# A nanobody against a phosphoesterase domain protein

A glutamate sits on a strand of this target, with a phenylalanine and several leucines nearby, so a binder meets charge and hydrophobic surface side by side. The target is a calcineurin-like phosphoesterase domain-containing protein from Desulforamulus ferrireducens.

Target sequence: MLGRIFIPPTLLESTEKKVLHLSDTPTTLYPAIQQLISSLKPDVVIHTGDLADDIKLENNPHLLAYYSRSIVPLLAALENSQAEQLFIVPGNHDHVDVITQHIQKIELLPEGSQLQIGCSTFGLAHRLKKLPQQAEFHLYGHNFRQPLHEQQDAHYLNGLNHIHVILLPSNRIFKISYPWSTNHDRRMTKNLPKTI

Starting nanobody: QVQLVETGGGLVQAGGSLRLSCAASGSIFNLRVAGWFRQAPGKEREFVATISLRFDVTYYADSVKGRFTISRDNGKNMVYLQMHSLKPEDTAIYYCAATWKYIGPRPEYFDYWGQGTQVTVSS

Structure prediction before any mutation:
């Protein structure tokens, strides 16, 4: 029960294309993500970076081997899903060479990438400032910063704040809460155990 | 096993346009990403643009955003670079590149390269 992601029944019952957005995921969240993907059956999954956010790899480069082992369950959950499109935008706490060793269907995208899903345009970045100039949906993470000036008729969705599910073609947005412990797990990485 | 051949380079006046083409042949079914790089005399090869070959996800260098467009043929054997508002600093040899994995816009991550085509922009 604790650490579960609650999915609104109307979302589960929808026949529309489901775009799932995640970001800045601590390793403790991975079982809940696997359950979410199995229940929701998203058509597209987009992770906007920091796959093992509790490790804070940029600040702890000596933990690279631990990072490499730790991301495997998440990548496997994505790779084994029914999603037709799988994207990761690596964050500042990610290591691209290590990620590529574990993926086949997943596409790695640089910050500022644009794509079209159905009739809707998506701008993807880890950091807000790296988002492309024009898109209907801007997906990002990294920190709690908000845009100073938003593009008219665009949605800015910070995956640090919420899990997002976007229904296409209706463009309905569901903002789903992360488990209550998620922000604590993100902030505790500086005190990782000495023995790993 | 993969051959990439660029065409469409040439001499153009500043403000002009060119369209580069890259034809791919050989064992191409596993390719995931195609891109364009360029190299000016005395400089290192630099990123211009990439496109994912499954979903047409695009990414551009800051220096070319809004002026250049990468695209591909529906048949998936051709990649294009449409260049508008050309500047003298765009003068370079332009290389088509491809890889079976996309791990960033750095030249070291691309497995296959064309021979290059010269683009010269006169002032």
């Amino acid at each position: 029960m604790l650490g579960r992601i609650f999915i609104p029944p109307t979302l589960l019952e929808s026949t529309e294309k489901k775009v799932l957005h995640l970001s800045d995921t601590p390793t403790t969240l991975y079982p809940a993500i696997q359950q979410l993907i199995s229940s929701l059956k998203p058509d597209v999954v987009i992770h906007t970076g920091d796959l093992a956010d509790d490790i804070k790899l940029e600040n702890n480069p000596h933990l690279l081997a631990y990072y490499s082992r730790s991301i495997v369950p998440l990548l496997a959950a994505l790779e084994n899903s029914q999603a037709e499109q799988l994207f990761i935008v690596p964050g500042n706490h990610d290591h691209v060479d290590v990620i590529t060793q574990h993926i086949q269907k997943i596409e790695l995208l640089p910050e500022g990438s644009q794509l079209q899903i159905g009739c809707s345009t998506f701008g993807l970045a880890h950091r807000l400032k790296k988002l492309p100039q024009q898109a209907e949906f801007h997906l990002y993470g990294h920190n709690f910063r908000q845009p100073l000036h938003e593009q008219q008729d665009a949605h800015y969705l910070n995956g640090l704040n919420h899990i997002h599910v976007i229904l296409l073609p209706s463009n309905r947005i569901f903002k789903i809460s992360y488990p209550w412990s998620t922000n604590h797990d993100r902030r505790m990485t500086k005190n990782l155990p000495k023995t790993i | 096993q993969v051959q990439l051949v660029e065409t469409g380079g040439g001499l153009v006046q500043a403000g002009g346009s060119l369209r580069l083409s890259c034809a791919a042949s050989g064992s191409i079914f596993n390719l995931r990403v195609a891109g364009w790089f360029r190299q000016a005399p005395g400089k290192e090869r630099e990123f211009v643009a990439t496109i994912s070959l499954r979903f047409d996800v695009t990414y551009y260098a800051d220096s070319v955003k809004g002026r250049f467009t990468i695209s591909r043929d529906n048949g998936k054997n051709m990649v294009y670079l449409q260049m508008h508002s050309l500047k003298p600093e765009d003068t370079a040899i332009y290389y088509c590149a491809a890889t079976w994995k996309y791990i960033g816009p750095r030249p070291e991550y691309f497995d296959y390269w064309g021979q290059g085509t010269q683009v010269t922009v006169s002032s």

Every structure and binding change here was computed, and none was observed in an experiment. Numbering runs sequentially along each chain. Mutations were always in the nanobody, and each variant was compared with the reference, the best design up to that point.

## CDR2 and the edges of the site

We begin with F55→Y, T58→P, Y59→L and Y109→F. In CDR2, F55 lay against target Q85, F87 and E107, T58 made a backbone hydrogen bond with target Q114, and Y59 covered target P110, E111 and G112. Y109, in CDR3, had no stable contact. Predicted affinity was much lower, and no reliable pose emerged. Proline lacks a backbone NH and may have disrupted the pairing with Q114, though no mutation was isolated.

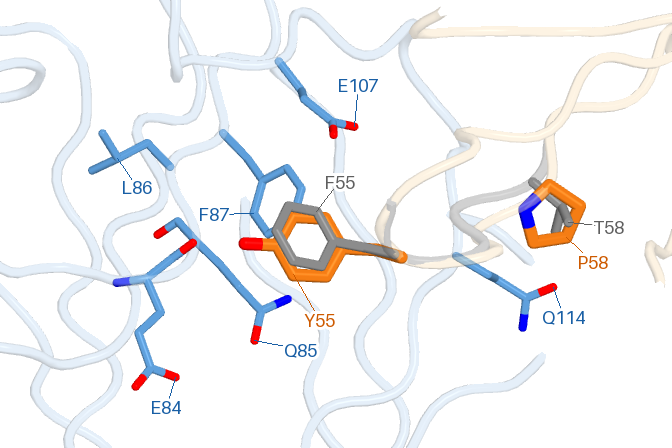
F55→Y and T58→P overlaid on the reference pose near target F87, E107 and Q114, with old side chains gray, new ones orange and target residues blue. Only one of the repeated predictions is pictured each time, with dashes for its possible hydrogen bonds; the text counts only contacts that most of the models share.

Y109→R changed only that unengaged CDR3 tyrosine. Predicted affinity was essentially unchanged, so the reference stayed. The arginine did form a salt bridge with target D97, but an exposed ion pair may barely repay the cost of shedding water.

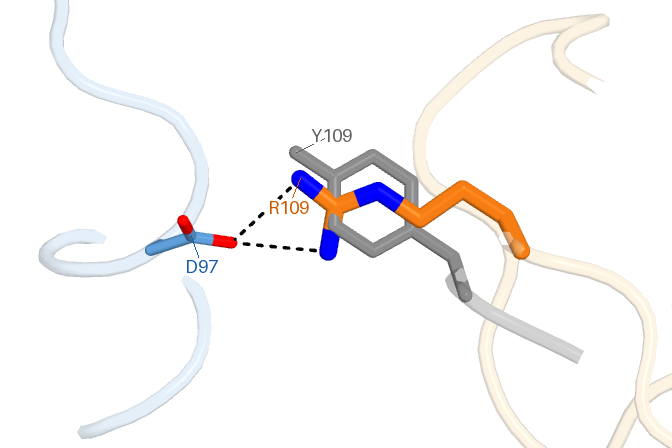
Y109→R beside target D97.

Next came R32→K, F55→S, I103→R and Y109→L. R32, in CDR1, hydrogen-bonded to the backbone of target Q104, and I103, in CDR3, touched target V96; F55 and Y109 sat as before. The variant came out far behind in the prediction, without a dependable pose. Losing a ring and putting a charge beside a valine could both have hurt.

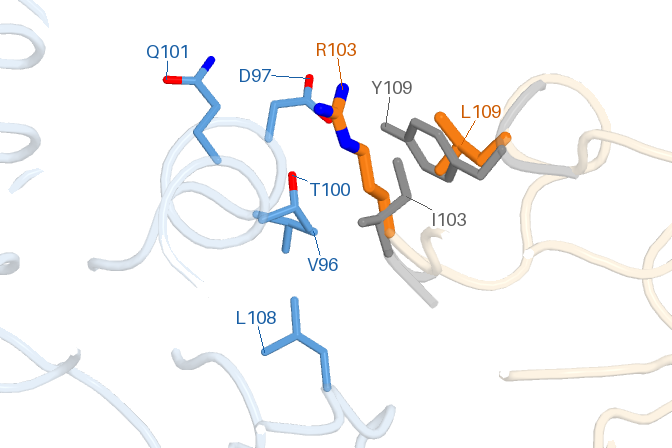
I103→R and Y109→L overlaid on the reference pose near target V96, D97 and T100.

## CDR1 and the central strands

F29→S replaced a CDR1 residue with no lasting target contact. Predicted affinity was higher, and this became the reference. The serine made no steady contact either, so the interface does not explain the gain.

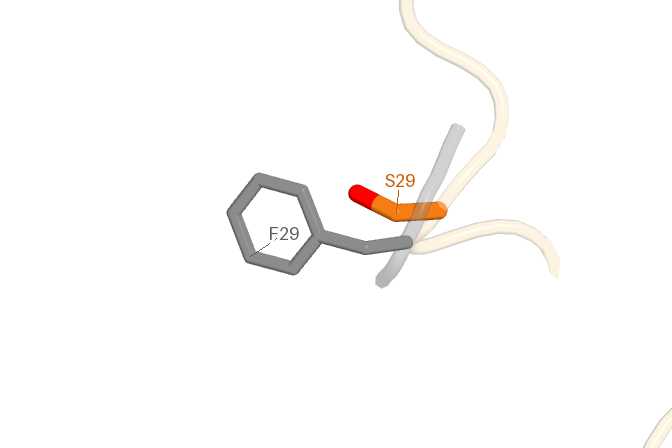
F29→S, with no target residue close enough to draw.

S52→P, F55→L and Y102→M followed. S52, in CDR2, hydrogen-bonded to target E107, F55 rested against the same glutamate and its neighbours, and Y102, in CDR3, touched target P110. Together they were predicted to weaken binding severely, and the pose became uncertain. Removing a hydroxyl and two aromatic rings at once left several possible causes.

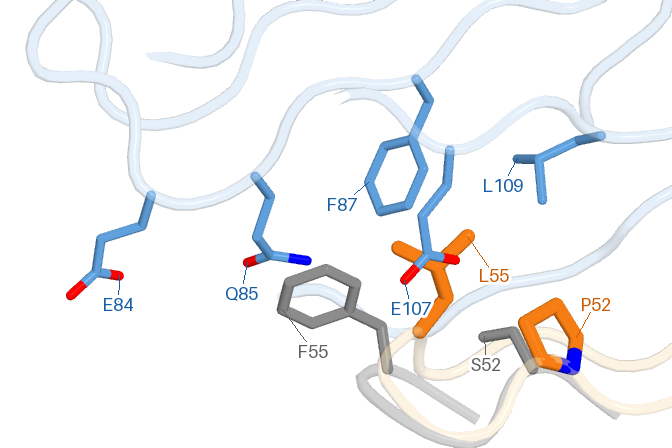
F55→L and S52→P overlaid on the reference pose near target F87, E107 and L109.

V57→A shortened a CDR2 side chain nestled against target F87, L109 and L115. This variant came out far ahead in the prediction and was carried forward. Of those contacts, alanine kept only L109. The branched valine may have been too bulky for the loop to settle comfortably.

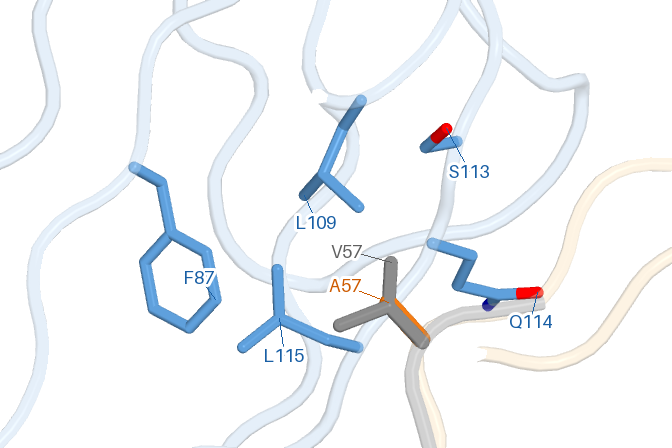
V57→A among target F87, L109 and L115.

The next variant combined R32→Y, S52→G, A57→L and I103→W. R32 now only grazed target Q104, I106 and E107, while S52 bonded to target E107, A57 met target L109 and I103 met target V96. Predicted affinity was much lower, with no trustworthy pose. Renewed crowding at 57 was one plausible cause, and the lost serine hydroxyl another.

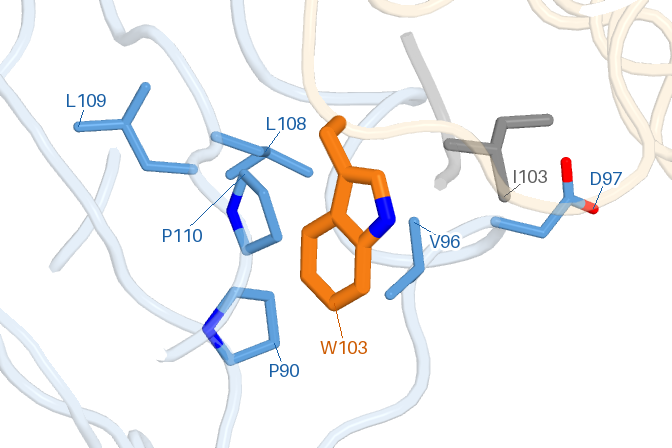
I103→W near target V96, L108 and P110.

## The rim of CDR2 and CDR3

D56→G, T99→S and Y109→R altered peripheral positions. D56, in CDR2, brushed target Q114, and the two CDR3 residues had no steady contacts. The combination was predicted to strengthen binding and became the reference. G56 still brushed Q114, S99 remained unengaged, R109 paired with target D97, and binder Y102 gained contact with target L109. Since the arginine alone had made little difference earlier, the gain may have come from the other mutations or from their combination.

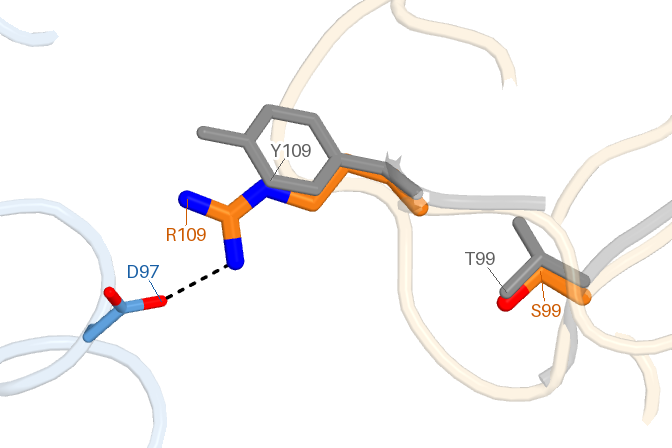
Y109→R and T99→S, with target D97.

G56→S, Y59→P and R109→Y then changed the light contact with target Q114, the ring over target P110 to G112, and the salt bridge to target D97. This set came out well behind in the prediction and could not be placed reliably. Tyrosine had been tolerated at 109, so suspicion fell more on the CDR2 mutations, particularly the proline.

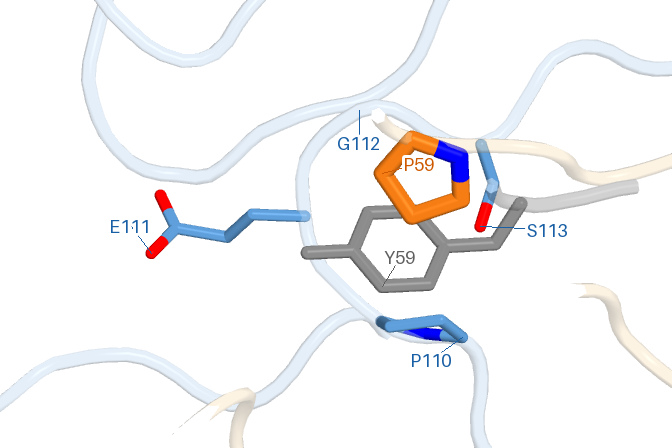
Y59→P beside target P110, E111, G112 and S113.

## Around target E107

R32→G, S52→I and T58→A involved the residues hydrogen-bonded to target Q104, E107 and Q114, respectively. They were predicted to weaken binding greatly, leaving no convincing pose. Alanine could in principle keep a backbone bond, so the lost polar side chains at 32 and 52 seemed likelier causes.

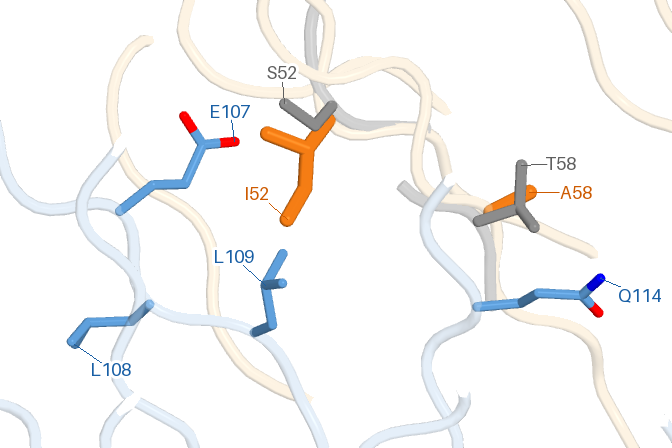
S52→I and T58→A overlaid on the reference pose near target E107, L109 and Q114.

F55→G, G56→L and A57→W rewrote a stretch of CDR2. F55 covered target Q85, F87 and E107, G56 skimmed target Q114, and A57 now touched both target L109 and L115. Predicted affinity was far lower, and the pose was unresolved. The variant probably left a gap at 55 while overfilling the space at 57.

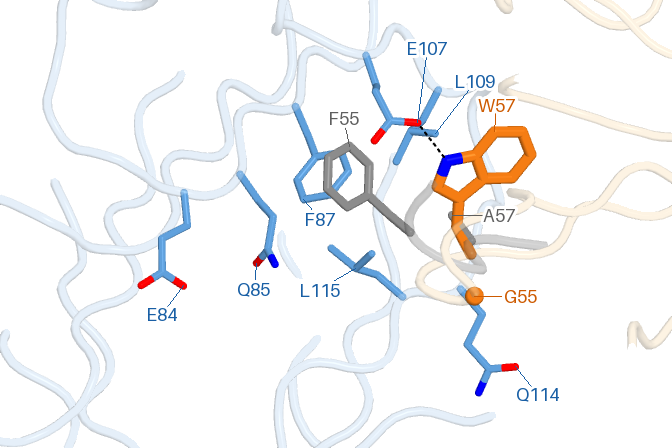
A57→W and F55→G near target Q85, F87, L109 and L115.

S52→P by itself replaced the serine bonded to target E107. It came out far behind in the prediction, with no reliable pose. Proline cannot donate that hydrogen bond and also restricts the backbone, and either effect could have been responsible.

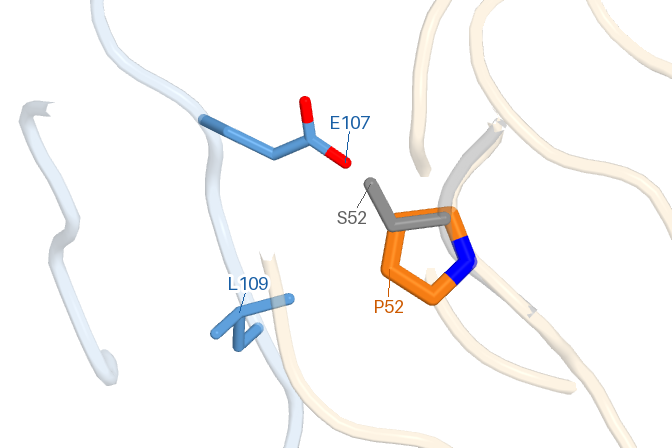
S52→P overlaid on the reference pose beside target E107 and L109.

S52→F came with R54→D and I103→M. Alongside the serine's bond, R54 in CDR2 formed a salt bridge with target E107 and a hydrogen bond to the backbone of target K105. I103 touched target V96 and T100. Predicted affinity was again much lower, and no dependable pose was found. The glutamate had lost its polar partners and would have faced a like charge, a plausible source of repulsion.

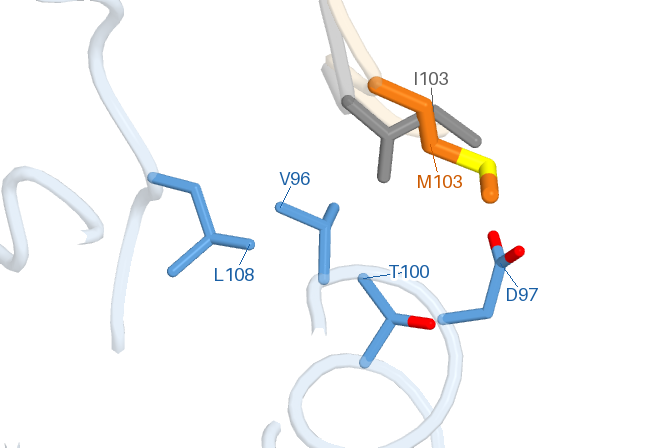
I103→M overlaid on the reference pose near target V96, T100 and L108.

## CDR3 and the hydrophobic patch

In V33→A, Y102→F, G104→T and F110→Y, only Y102 had steady contacts to begin with, against target L109 and P110. The variant came out ahead in the prediction and became the reference. F102 now lay against target V96 and L108, while binder I103 left V96 for target L109 and P110. T104 grazed target P110, and A33 and Y110 stayed unengaged. A ring without a hydroxyl may have suited the nonpolar patch, but its contribution was not isolated.

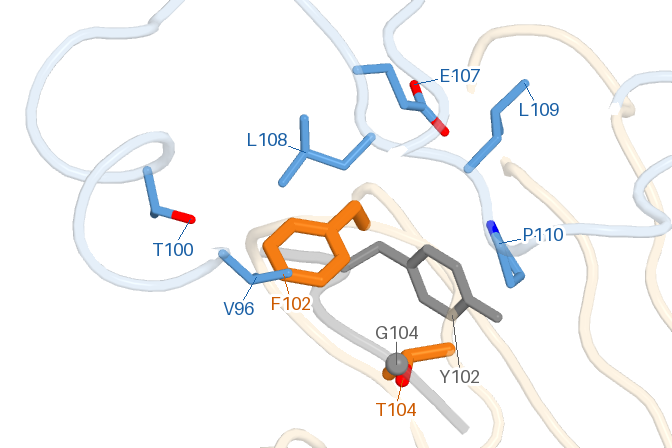
Y102→F and G104→T near target V96, L108, L109 and P110.

R32→S, A57→F and F102→Y changed the residues meeting, in turn, the target's Q104 backbone, its L109 and L115, and its V96 and L108. The set was predicted to weaken binding sharply and gave no credible pose. Tyrosine had been workable at 102, so crowding at 57 or loss of the arginine's reach seemed more likely.

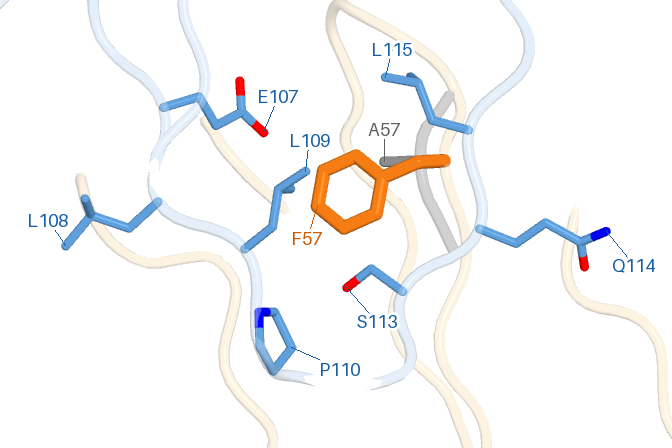
A57→F overlaid on the reference pose near target L109, Q114 and L115.

## What this target wants

The best design carried F29→S, V33→A, D56→G, V57→A, T99→S, Y102→F, G104→T, Y109→R and F110→Y. Its predicted affinity was much higher than that of the starting nanobody, and its interface was modelled with confidence.

Final nanobody: QVQLVETGGGLVQAGGSLRLSCAASGSISNLRAAGWFRQAPGKEREFVATISLRFGATYYADSVKGRFTISRDNGKNMVYLQMHSLKPEDTAIYYCAASWKFITPRPERYDYWGQGTQVTVSS

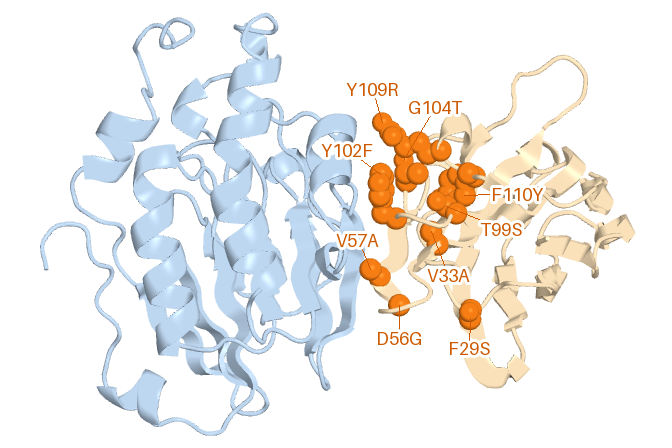
The final complex, with the target pale blue, the binder pale orange and side chains that differ from the start as orange spheres.

The predictions favor a CDR2 that meets target E107 with a small hydrogen-bond donor, S52, and a positive charge, R54. They favor a small side chain at 57, against target L109 and L115, where alanine gave the clearest single gain. Aromatic rings at 55 and 59 flanked it, over target F87 and the P110 loop, while T58 paired with the backbone of target Q114.

In CDR3, the favored design set hydrophobic F102 and I103 against target V96, L108, L109 and P110, with binder K101 on target T100 and binder P105 on target P110. R32 reached the backbone of target Q104. The salt bridge from R109 to target D97 appeared optional.

The predictions argue most directly against proline at 52. They also caution against bulk at 57, an acid at 54, proline at 58 or 59, and replacing R32 or F55, although those changes were only tested alongside others.